Designing a minibinder for a Petrotogaceae phosphoesterase

A tyrosine, sitting beside a phenylalanine on a short helix, is the landmark of this site on a phosphoesterase from Petrotogaceae. The binder is a 63-residue protein with two helices joined by a long loop. All structures and effects here are model predictions, untested by experiment.

Target sequence: MKILLLSDLHIPTRCSIEELRAINFDIYDQIFLTGDITSIEVLDFLNNQKPIIQAVHGNMDDFYIKNLLSEKIMLELYGKTYGLIHGHQTGHAIAEKLIKFFNTNLDVLVFGHSHYQEKFLINNTIFVNPGAFCDGYYGEINLDENNFEINLLHI

Starting binder: MRPGETEREYFRRKTFEFYGRQIEKLAASPVKTSLPIEIDPGDPFDALQAAFLRAWARLLRSR

Predicted structure:
Amino acid sequence: MKILLLSDLHIPTRCSIEELRAINFDIYDQIFLTGDITSIEVLDFLNNQKPIIQAVHGNMDDFYIKNLLSEKIMLELYGKTYGLIHGHQTGHAIAEKLIKFFNTNLDVLVFGHSHYQEKFLINNTIFVNPGAFCDGYYGEINLDENNFEINLLHI
Amino acid sequence: MRPGETEREYFRRKTFEFYGRQIEKLAASPVKTSLPIEIDPGDPFDALQAAFLRAWARLLRSR
Repeated sequence: MKILLLSDLHIPTRCSIEELRAINFDIYDQIFLTGDITSIEVLDFLNNQKPIIQAVHGNMDDFYIKNLLSEKIMLELYGKTYGLIHGHQTGHAIAEKLIKFFNTNLDVLVFGHSHYQEKFLINNTIFVNPGAFCDGYYGEINLDENNFEINLLHI
Repeated sequence: MRPGETEREYFRRKTFEFYGRQIEKLAASPVKTSLPIEIDPGDPFDALQAAFLRAWARLLRSR
């Protein structure tokens, strides 16, 4: 399974929807979209692509997106538990505070908001921010029964 | 927004379009999960949207 990690698209305010056409969506099974999208036309575009979309809203998303999408998502894939949250809930996307929004232990917490592409480990939880797509940053997760890899990428 | 469509009708339509497509994708490509999937819908526009988001969350938990 391949998962595309996207955050902080800021389309159309900071970059064009045409920037998404640089992504080959057909190689991905899912998209984890961690907020600040900021146009429903972006969701329409992604919804027409192959991958299943797991999306949360961010602080810059409009009223429609904030009511359409959840503030957080928790799911399990191949025995690993994922939490998705934008990060604005703690102001500066503070990892130790963000984990407290979930009622269980997580193997991976995917976030955004800071626009800083990063990956780090705290108390057996991997925190990953794919960075701001409006600046060309994104990520991916490759996983199956025997493999687990997180890659941070740039266009 | 379509001509004559209220804001509430528009939002319901976008909700059904988005999550309806995700249900179709999920049905065509089985996702293996062993834990309940939790979705927090935040502040839904109305009771119908809230009911749809709960049904979506239930479908994910059954997969």

Each step makes replacements in the parent sequence, meaning the best binder so far.

Step 1 changes Ala27 to Leu in the first helix, where the alanine has no steady target contact. With leucine installed, the binder is predicted to prove equivalent, so the parent stays. The larger side chain finds no partner either.

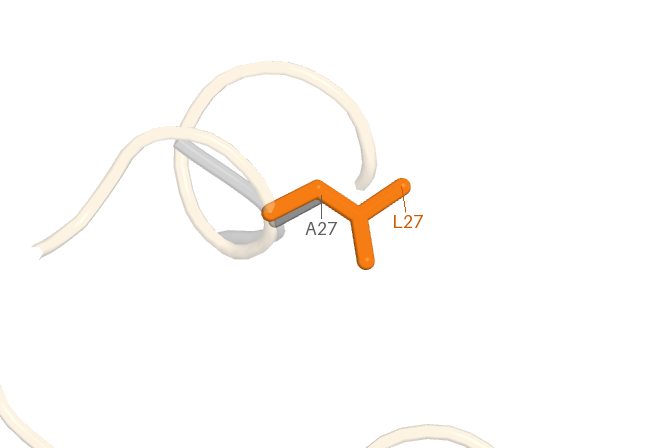
Ala27 to Leu, old side chain gray and new orange, with no target residue (blue in other close-ups) near enough to draw. Throughout, dashed lines are the polar contacts of just the one model drawn; the discussion ignores those that don't recur across predictions.

Step 2 combines Tyr19 to Glu with Asp43 to Met. Tyr19, in the first helix, rests against target Leu68 and hydrogen-bonds to its backbone, while loop residue Asp43 grazes target Asn67. Introduce both and you get a decline in predicted binding, so they are dropped. The complex cannot be modelled reliably. Trading an aromatic ring for a charge beside a leucine is a plausible cause, but neither replacement is tested alone.

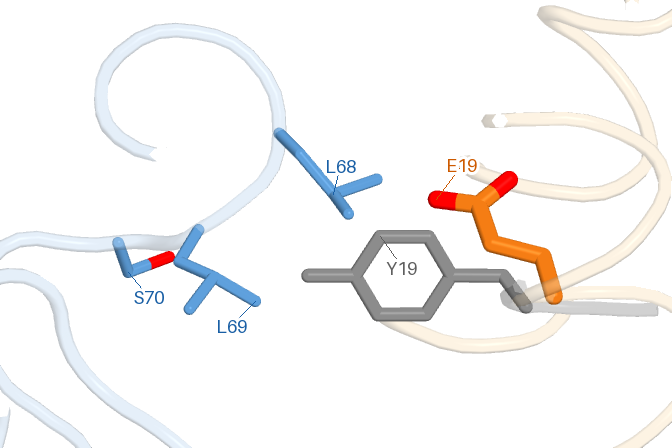
Tyr19 to Glu, with target Leu68, Leu69 and Ser70.

Step 3 changes Asp43 to Asn, again at the edge of target Asn67. This likely makes the binder neither tighter nor looser, and is not kept. The amide lies against Asn67 and hydrogen-bonds to its backbone, so an added bond need not bring a gain.

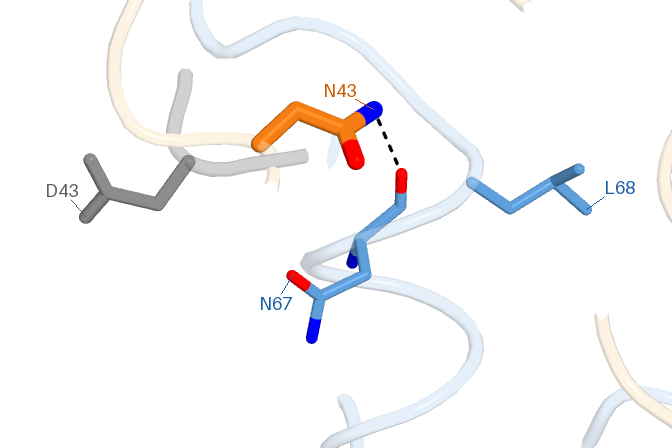
Asp43 to Asn, with target Asn67 and Leu68.

Step 4 changes Phe45 to Tyr in the second helix, where the ring meets target Phe63 and Tyr64. With tyrosine in place, the binder is expected to match the parent, which stays. The ring now contacts target Asn67, perhaps an even trade.

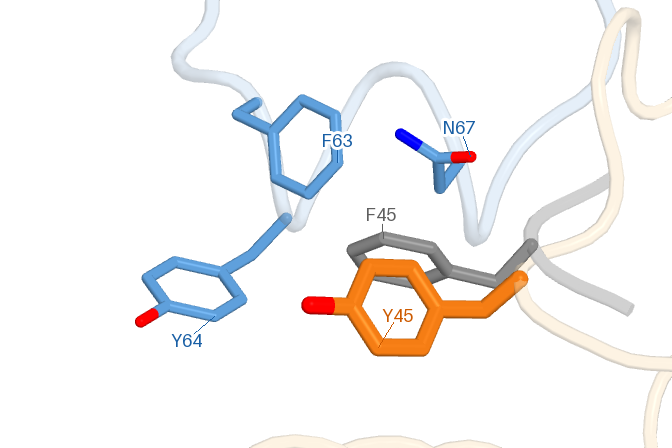
Phe45 to Tyr, with target Phe63, Tyr64 and Asn67.

Step 5 pairs Pro41 to Asp with Asp43 to Asn. Both old loop residues brush target Asn67, and the proline also target Lys66. Introduce the pair and computed binding does not shift, so neither is kept. Asn43 hydrogen-bonds to target Asn67, while Asp41 has no lasting contact.

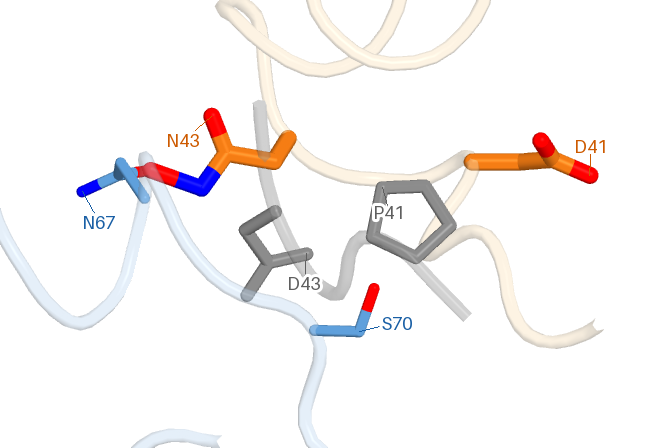
Asp43 to Asn and Pro41 to Asp, with target Asn67 and Ser70.

Step 6 makes Leu35 to Arg and Gln49 to Asp. The loop leucine skims target Glu76, and the second-helix glutamine hydrogen-bonds to the backbone of target Asn67. The binder is predicted to be no tighter or looser, and the parent stands. Arg35 grazes target Met74 and Asp49 loses the bond, suggesting it is dispensable.

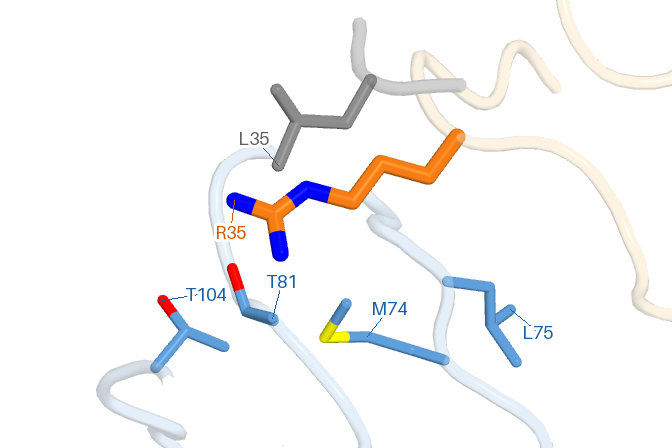
Leu35 to Arg, with target Met74, Leu75, Thr81 and Thr104.

Step 7 makes Phe11 to Leu and Lys14 to His in the first helix. Phe11 contacts target Tyr64, Asn67 and Leu68, while Lys14 lies on target Ile40 and forms a salt bridge with target Asp44. With both installed, the modelled binder proves equivalent and is set aside. Leu11 misses Leu68 and the salt bridge goes, though binder Tyr10 now meets Ile40 and may compensate.

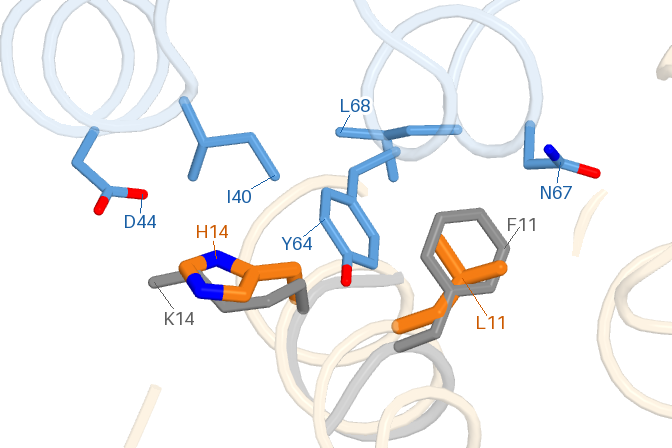
Phe11 to Leu and Lys14 to His, with target Ile40, Asp44, Tyr64, Asn67 and Leu68.

Step 8 changes Glu7 to Arg, where the first-helix glutamate leans on target Tyr64 and hydrogen-bonds to it. Reverse this charge and you get no shift in predicted binding, so Glu7 stays. Arginine only brushes target Phe63 and Tyr64, and the contacts do not explain the tolerance.

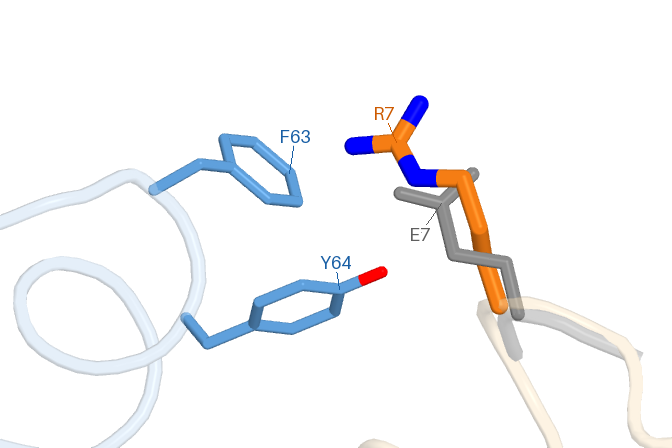
Glu7 to Arg, with target Phe63 and Tyr64.

Step 9 changes Asp40 to Glu in the loop, where the binder backbone hydrogen-bonds to target Ser70. This is expected to leave binding neither tighter nor looser, and is not adopted. The bond fades to a slight touch, so it probably contributes little.

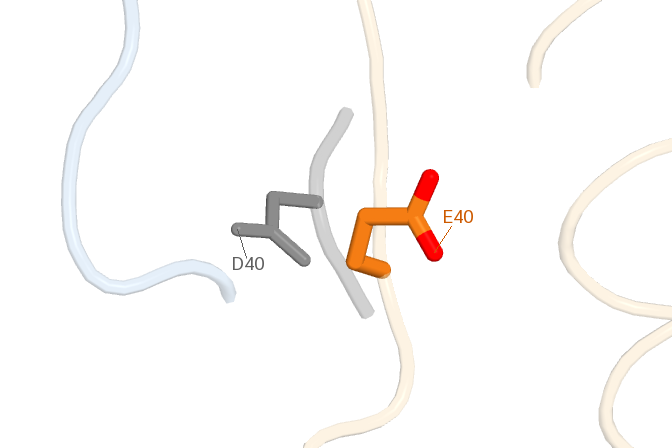
Asp40 to Glu, with no target residue near enough to draw.

Step 10 changes Lys32 to Asn, at a loop position without a steady partner. With asparagine installed, the prediction is an equivalent binder, and the parent stays. Asn32 only just reaches target Leu77.

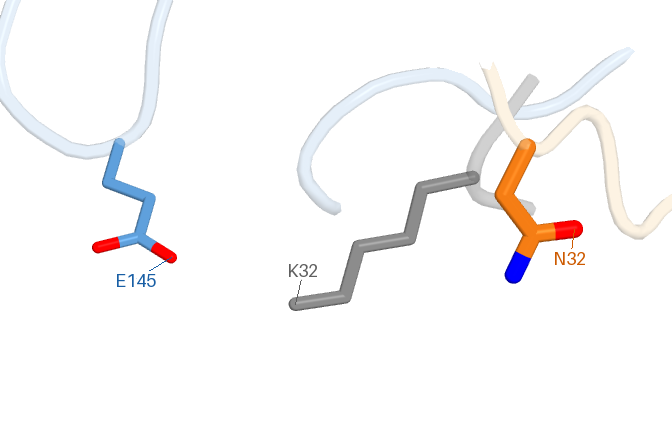
Lys32 to Asn, with target Glu145.

Step 11 tries Pro41 to Asp alone, replacing the residue that skims target Lys66 and Asn67. Introduce it and modelled binding is unchanged, as is the parent. Aspartate again makes no stable contact, which suggests a peripheral position.

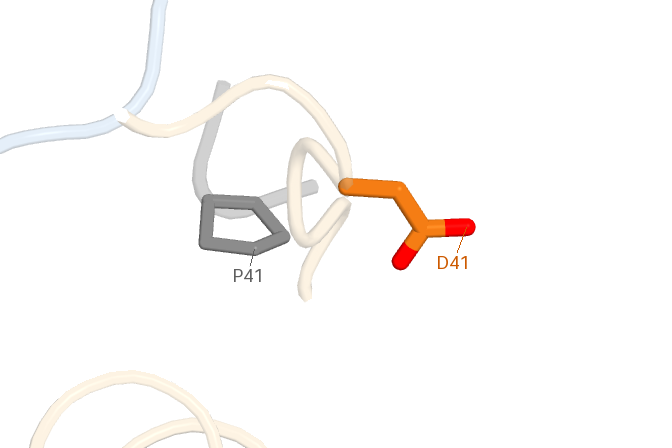
Pro41 to Asp, with no target residue near enough to draw.

Step 12 makes Thr33 to Asp and Asp43 to Pro in the loop. Thr33 has no steady contact, and Asp43 grazes target Asn67. The pair is predicted neither to tighten nor to loosen binding, and is dropped. Asp33 brushes target Leu77 and the Pro43 backbone hydrogen-bonds to Asn67, apparently to little effect.

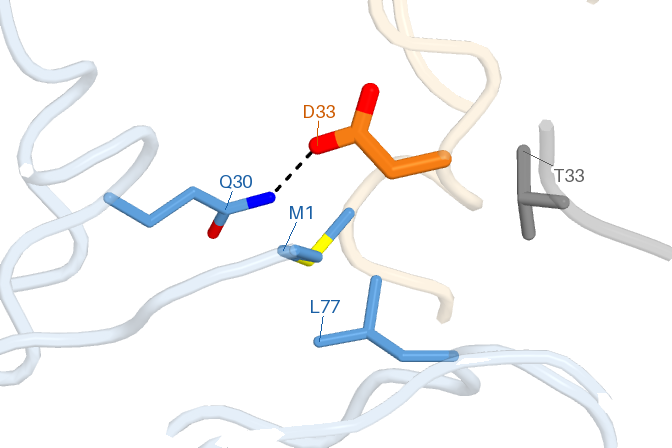
Thr33 to Asp, with target Met1, Gln30 and Leu77.

Step 13 makes Asp46 to Glu and Leu53 to Glu, at second-helix positions lacking steady target contact. With both installed, the binder is predicted to prove far superior, and it becomes the parent sequence.

Neither glutamate holds on to the target, but the binder shifts its pose. Binder Thr33 now meets target Gln30, the backbone of binder Ser34 hydrogen-bonds to target Gln54, and binder Arg58 bonds to the backbone of target Asn67. Binder Phe45 leaves target Phe63. The effect is presumably indirect: glutamate favors a helix more than aspartate does, and a charge in place of leucine could alter how that helix settles. The contributions of the two replacements cannot be separated.

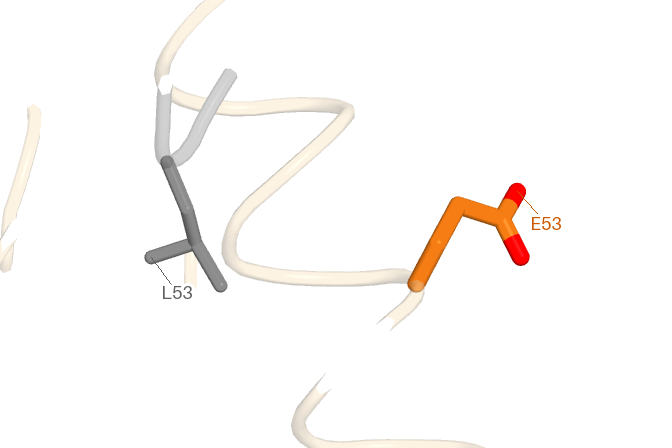
Leu53 to Glu, with the old binder overlaid on the new pose and no target residue near enough to draw.

Step 14 changes Glu7 to Tyr, where the glutamate still touches and hydrogen-bonds to target Tyr64. Introduce the ring and you get a decline in computed binding, so Glu7 stays. Tyr7 only skims target Phe63 and Tyr64, and binder Leu59 loses its contact with Tyr64. Arginine gives up the same hydrogen bond harmlessly in the earlier parent, so the cost may come from the ring's bulk or the new pose.

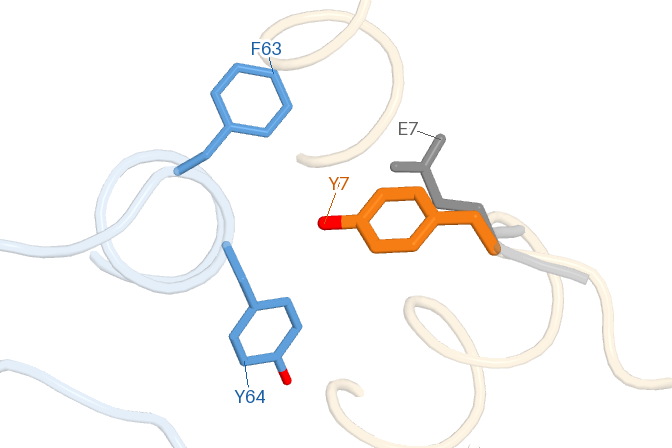
Glu7 to Tyr, with target Phe63 and Tyr64.

Step 15 combines Lys32 to Asn with Leu59 to Lys. Lys32 now grazes target Leu77, while Leu59, in the second helix, nestles against target Phe63, Tyr64 and Asn67. The pair is predicted to make a far looser binder and is discarded. Lys59 keeps the aromatic contacts but loses Asn67, and binder Thr33 and Arg63 part from target Gln30 and Phe63, respectively. A charge on this aromatic patch is the likelier culprit, since Asn32 alone is neutral, albeit in the earlier parent.

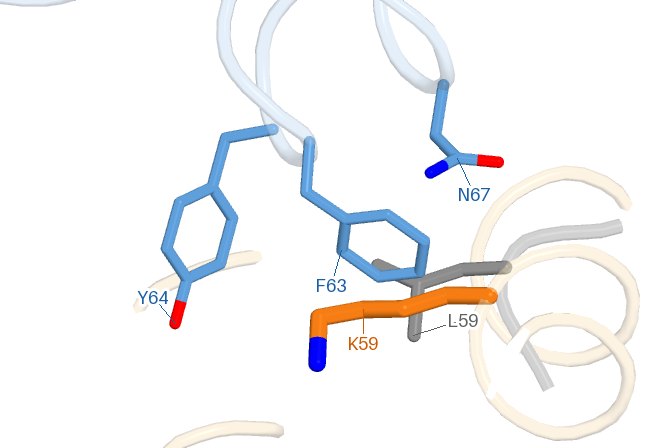
Leu59 to Lys, with target Phe63, Tyr64 and Asn67.

Step 16 changes Lys25 to Tyr. This first-helix lysine hydrogen-bonds to the target backbone at Asn47, Gln49 and Pro51, and lies along target Lys50, Pro51 and Ile52. With tyrosine installed, the binder is expected to prove inferior, so lysine stays. Tyr25 keeps Ile52 and bonds to target Gln30, but gives up the backbone bonds. Binder Arg21 takes up similar ones, while binder Gln22 and Leu26 lose contacts. A flexible chain ending in an ammonium group probably suits clustered carbonyls better than a rigid phenol does.

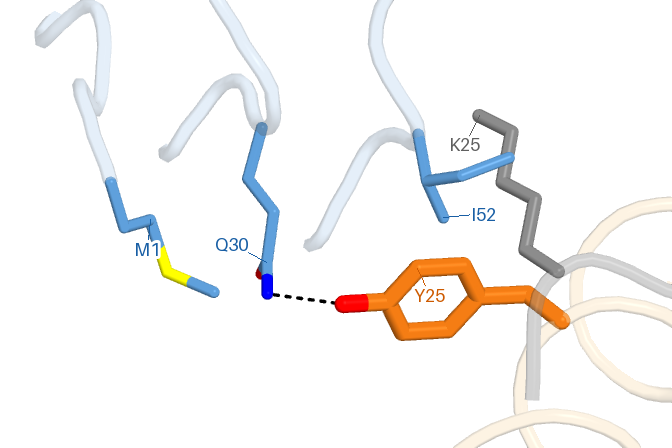
Lys25 to Tyr, with target Met1, Gln30 and Ile52.

Step 17 changes Thr15 to Val, where the first-helix threonine rests on target Leu68. Introduce valine and you get an improvement in predicted binding, making this the new parent. Val15 actually touches Leu68 more lightly, so contacts do not explain the gain. Swapping a hydroxyl for a methyl may suit the nonpolar surroundings.

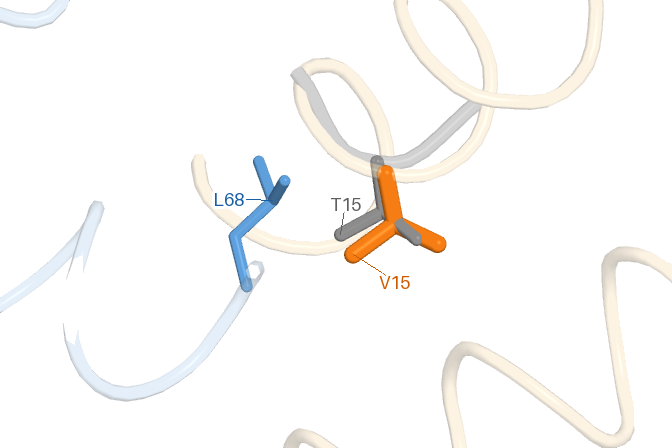
Thr15 to Val, with target Leu68.

Step 18 alters both chain ends, with Met1 to Trp and Arg63 to Ile. Binder Met1 brushes target Tyr64, and binder Arg63 lies against target Phe63. Together they make the modelled binder far looser, and are dropped. Both positions keep their partners and some contacts form elsewhere, but binder Glu7, Phe18 and Thr33 lose packing against target Tyr64, Leu43 and Gln30, respectively. The damage may therefore be spread across the interface, and neither replacement can be singled out.

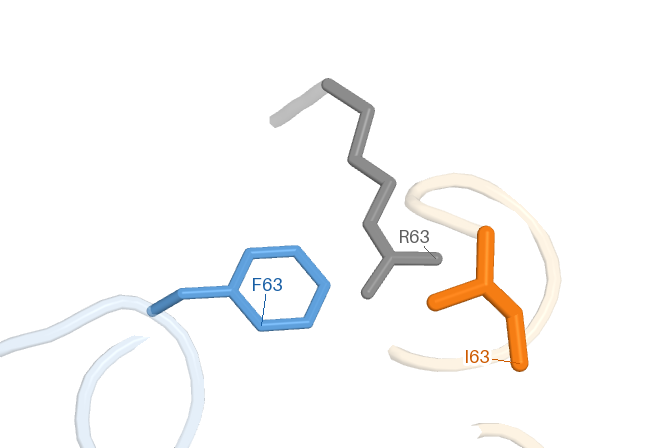
Arg63 to Ile, with target Phe63.

Step 19 makes Ser62 to His and Arg63 to Met. The serine, ending the second helix, skims target Phe63 and Asn67, and the arginine rests on Phe63. With both installed, the binder is predicted to prove inferior, and the parent stays. His62 presses on Phe63 and hydrogen-bonds to Asn67, and Met63 keeps the ring contact, so the contacts offer no explanation. Both variants lacking Arg63 fare worse, hinting that its charge matters, though each carries another replacement.

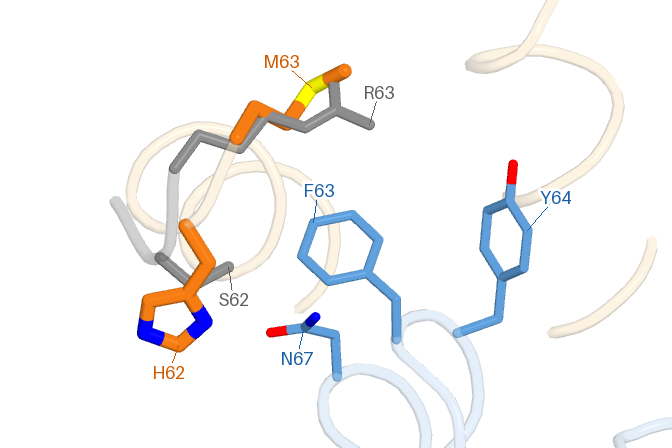
Ser62 to His and Arg63 to Met, with target Phe63, Tyr64 and Asn67.

The best design comes from step 17 and carries Thr15 to Val, Asp46 to Glu and Leu53 to Glu. It is predicted to bind far better than the start, with a confidently modelled interface.

Final binder: MRPGETEREYFRRKVFEFYGRQIEKLAASPVKTSLPIEIDPGDPFEALQAAFERAWARLLRSR

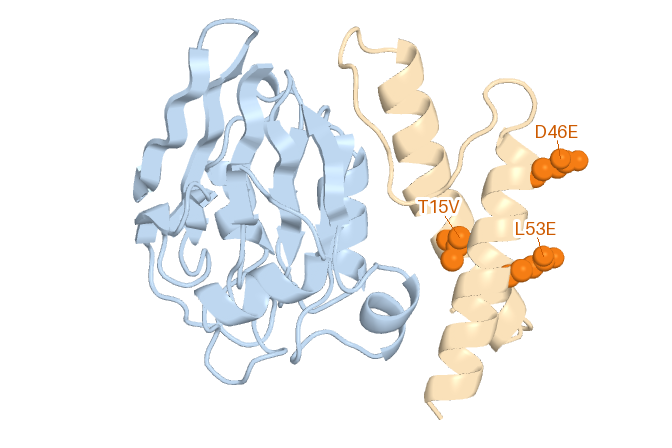
The final complex, target pale blue and binder pale orange, with side chains that differ from the start as orange spheres.

For this target, the predictions favor a first helix that sets Phe11, Phe18 and Tyr19 around target Leu68, with valine preferred to threonine at position 15 and leucine apparently tolerated at 11. Further along, binder Gln22 and Lys25 supply hydrogen bonds to the target backbone. Target Phe63 and Tyr64 are best met by binder Glu7, a nonpolar Leu59 and probably Arg63. The glutamate pair at binder positions 46 and 53 is favored despite making no steady contact.

The predictions argue against tyrosine at binder positions 7 and 25 and, less certainly because the replacements come in pairs, against a charge at 19 or 59 and the loss of Arg63. Extra hydrogen bonds from the loop to target Asn67 bring no computed gain in the starting pose.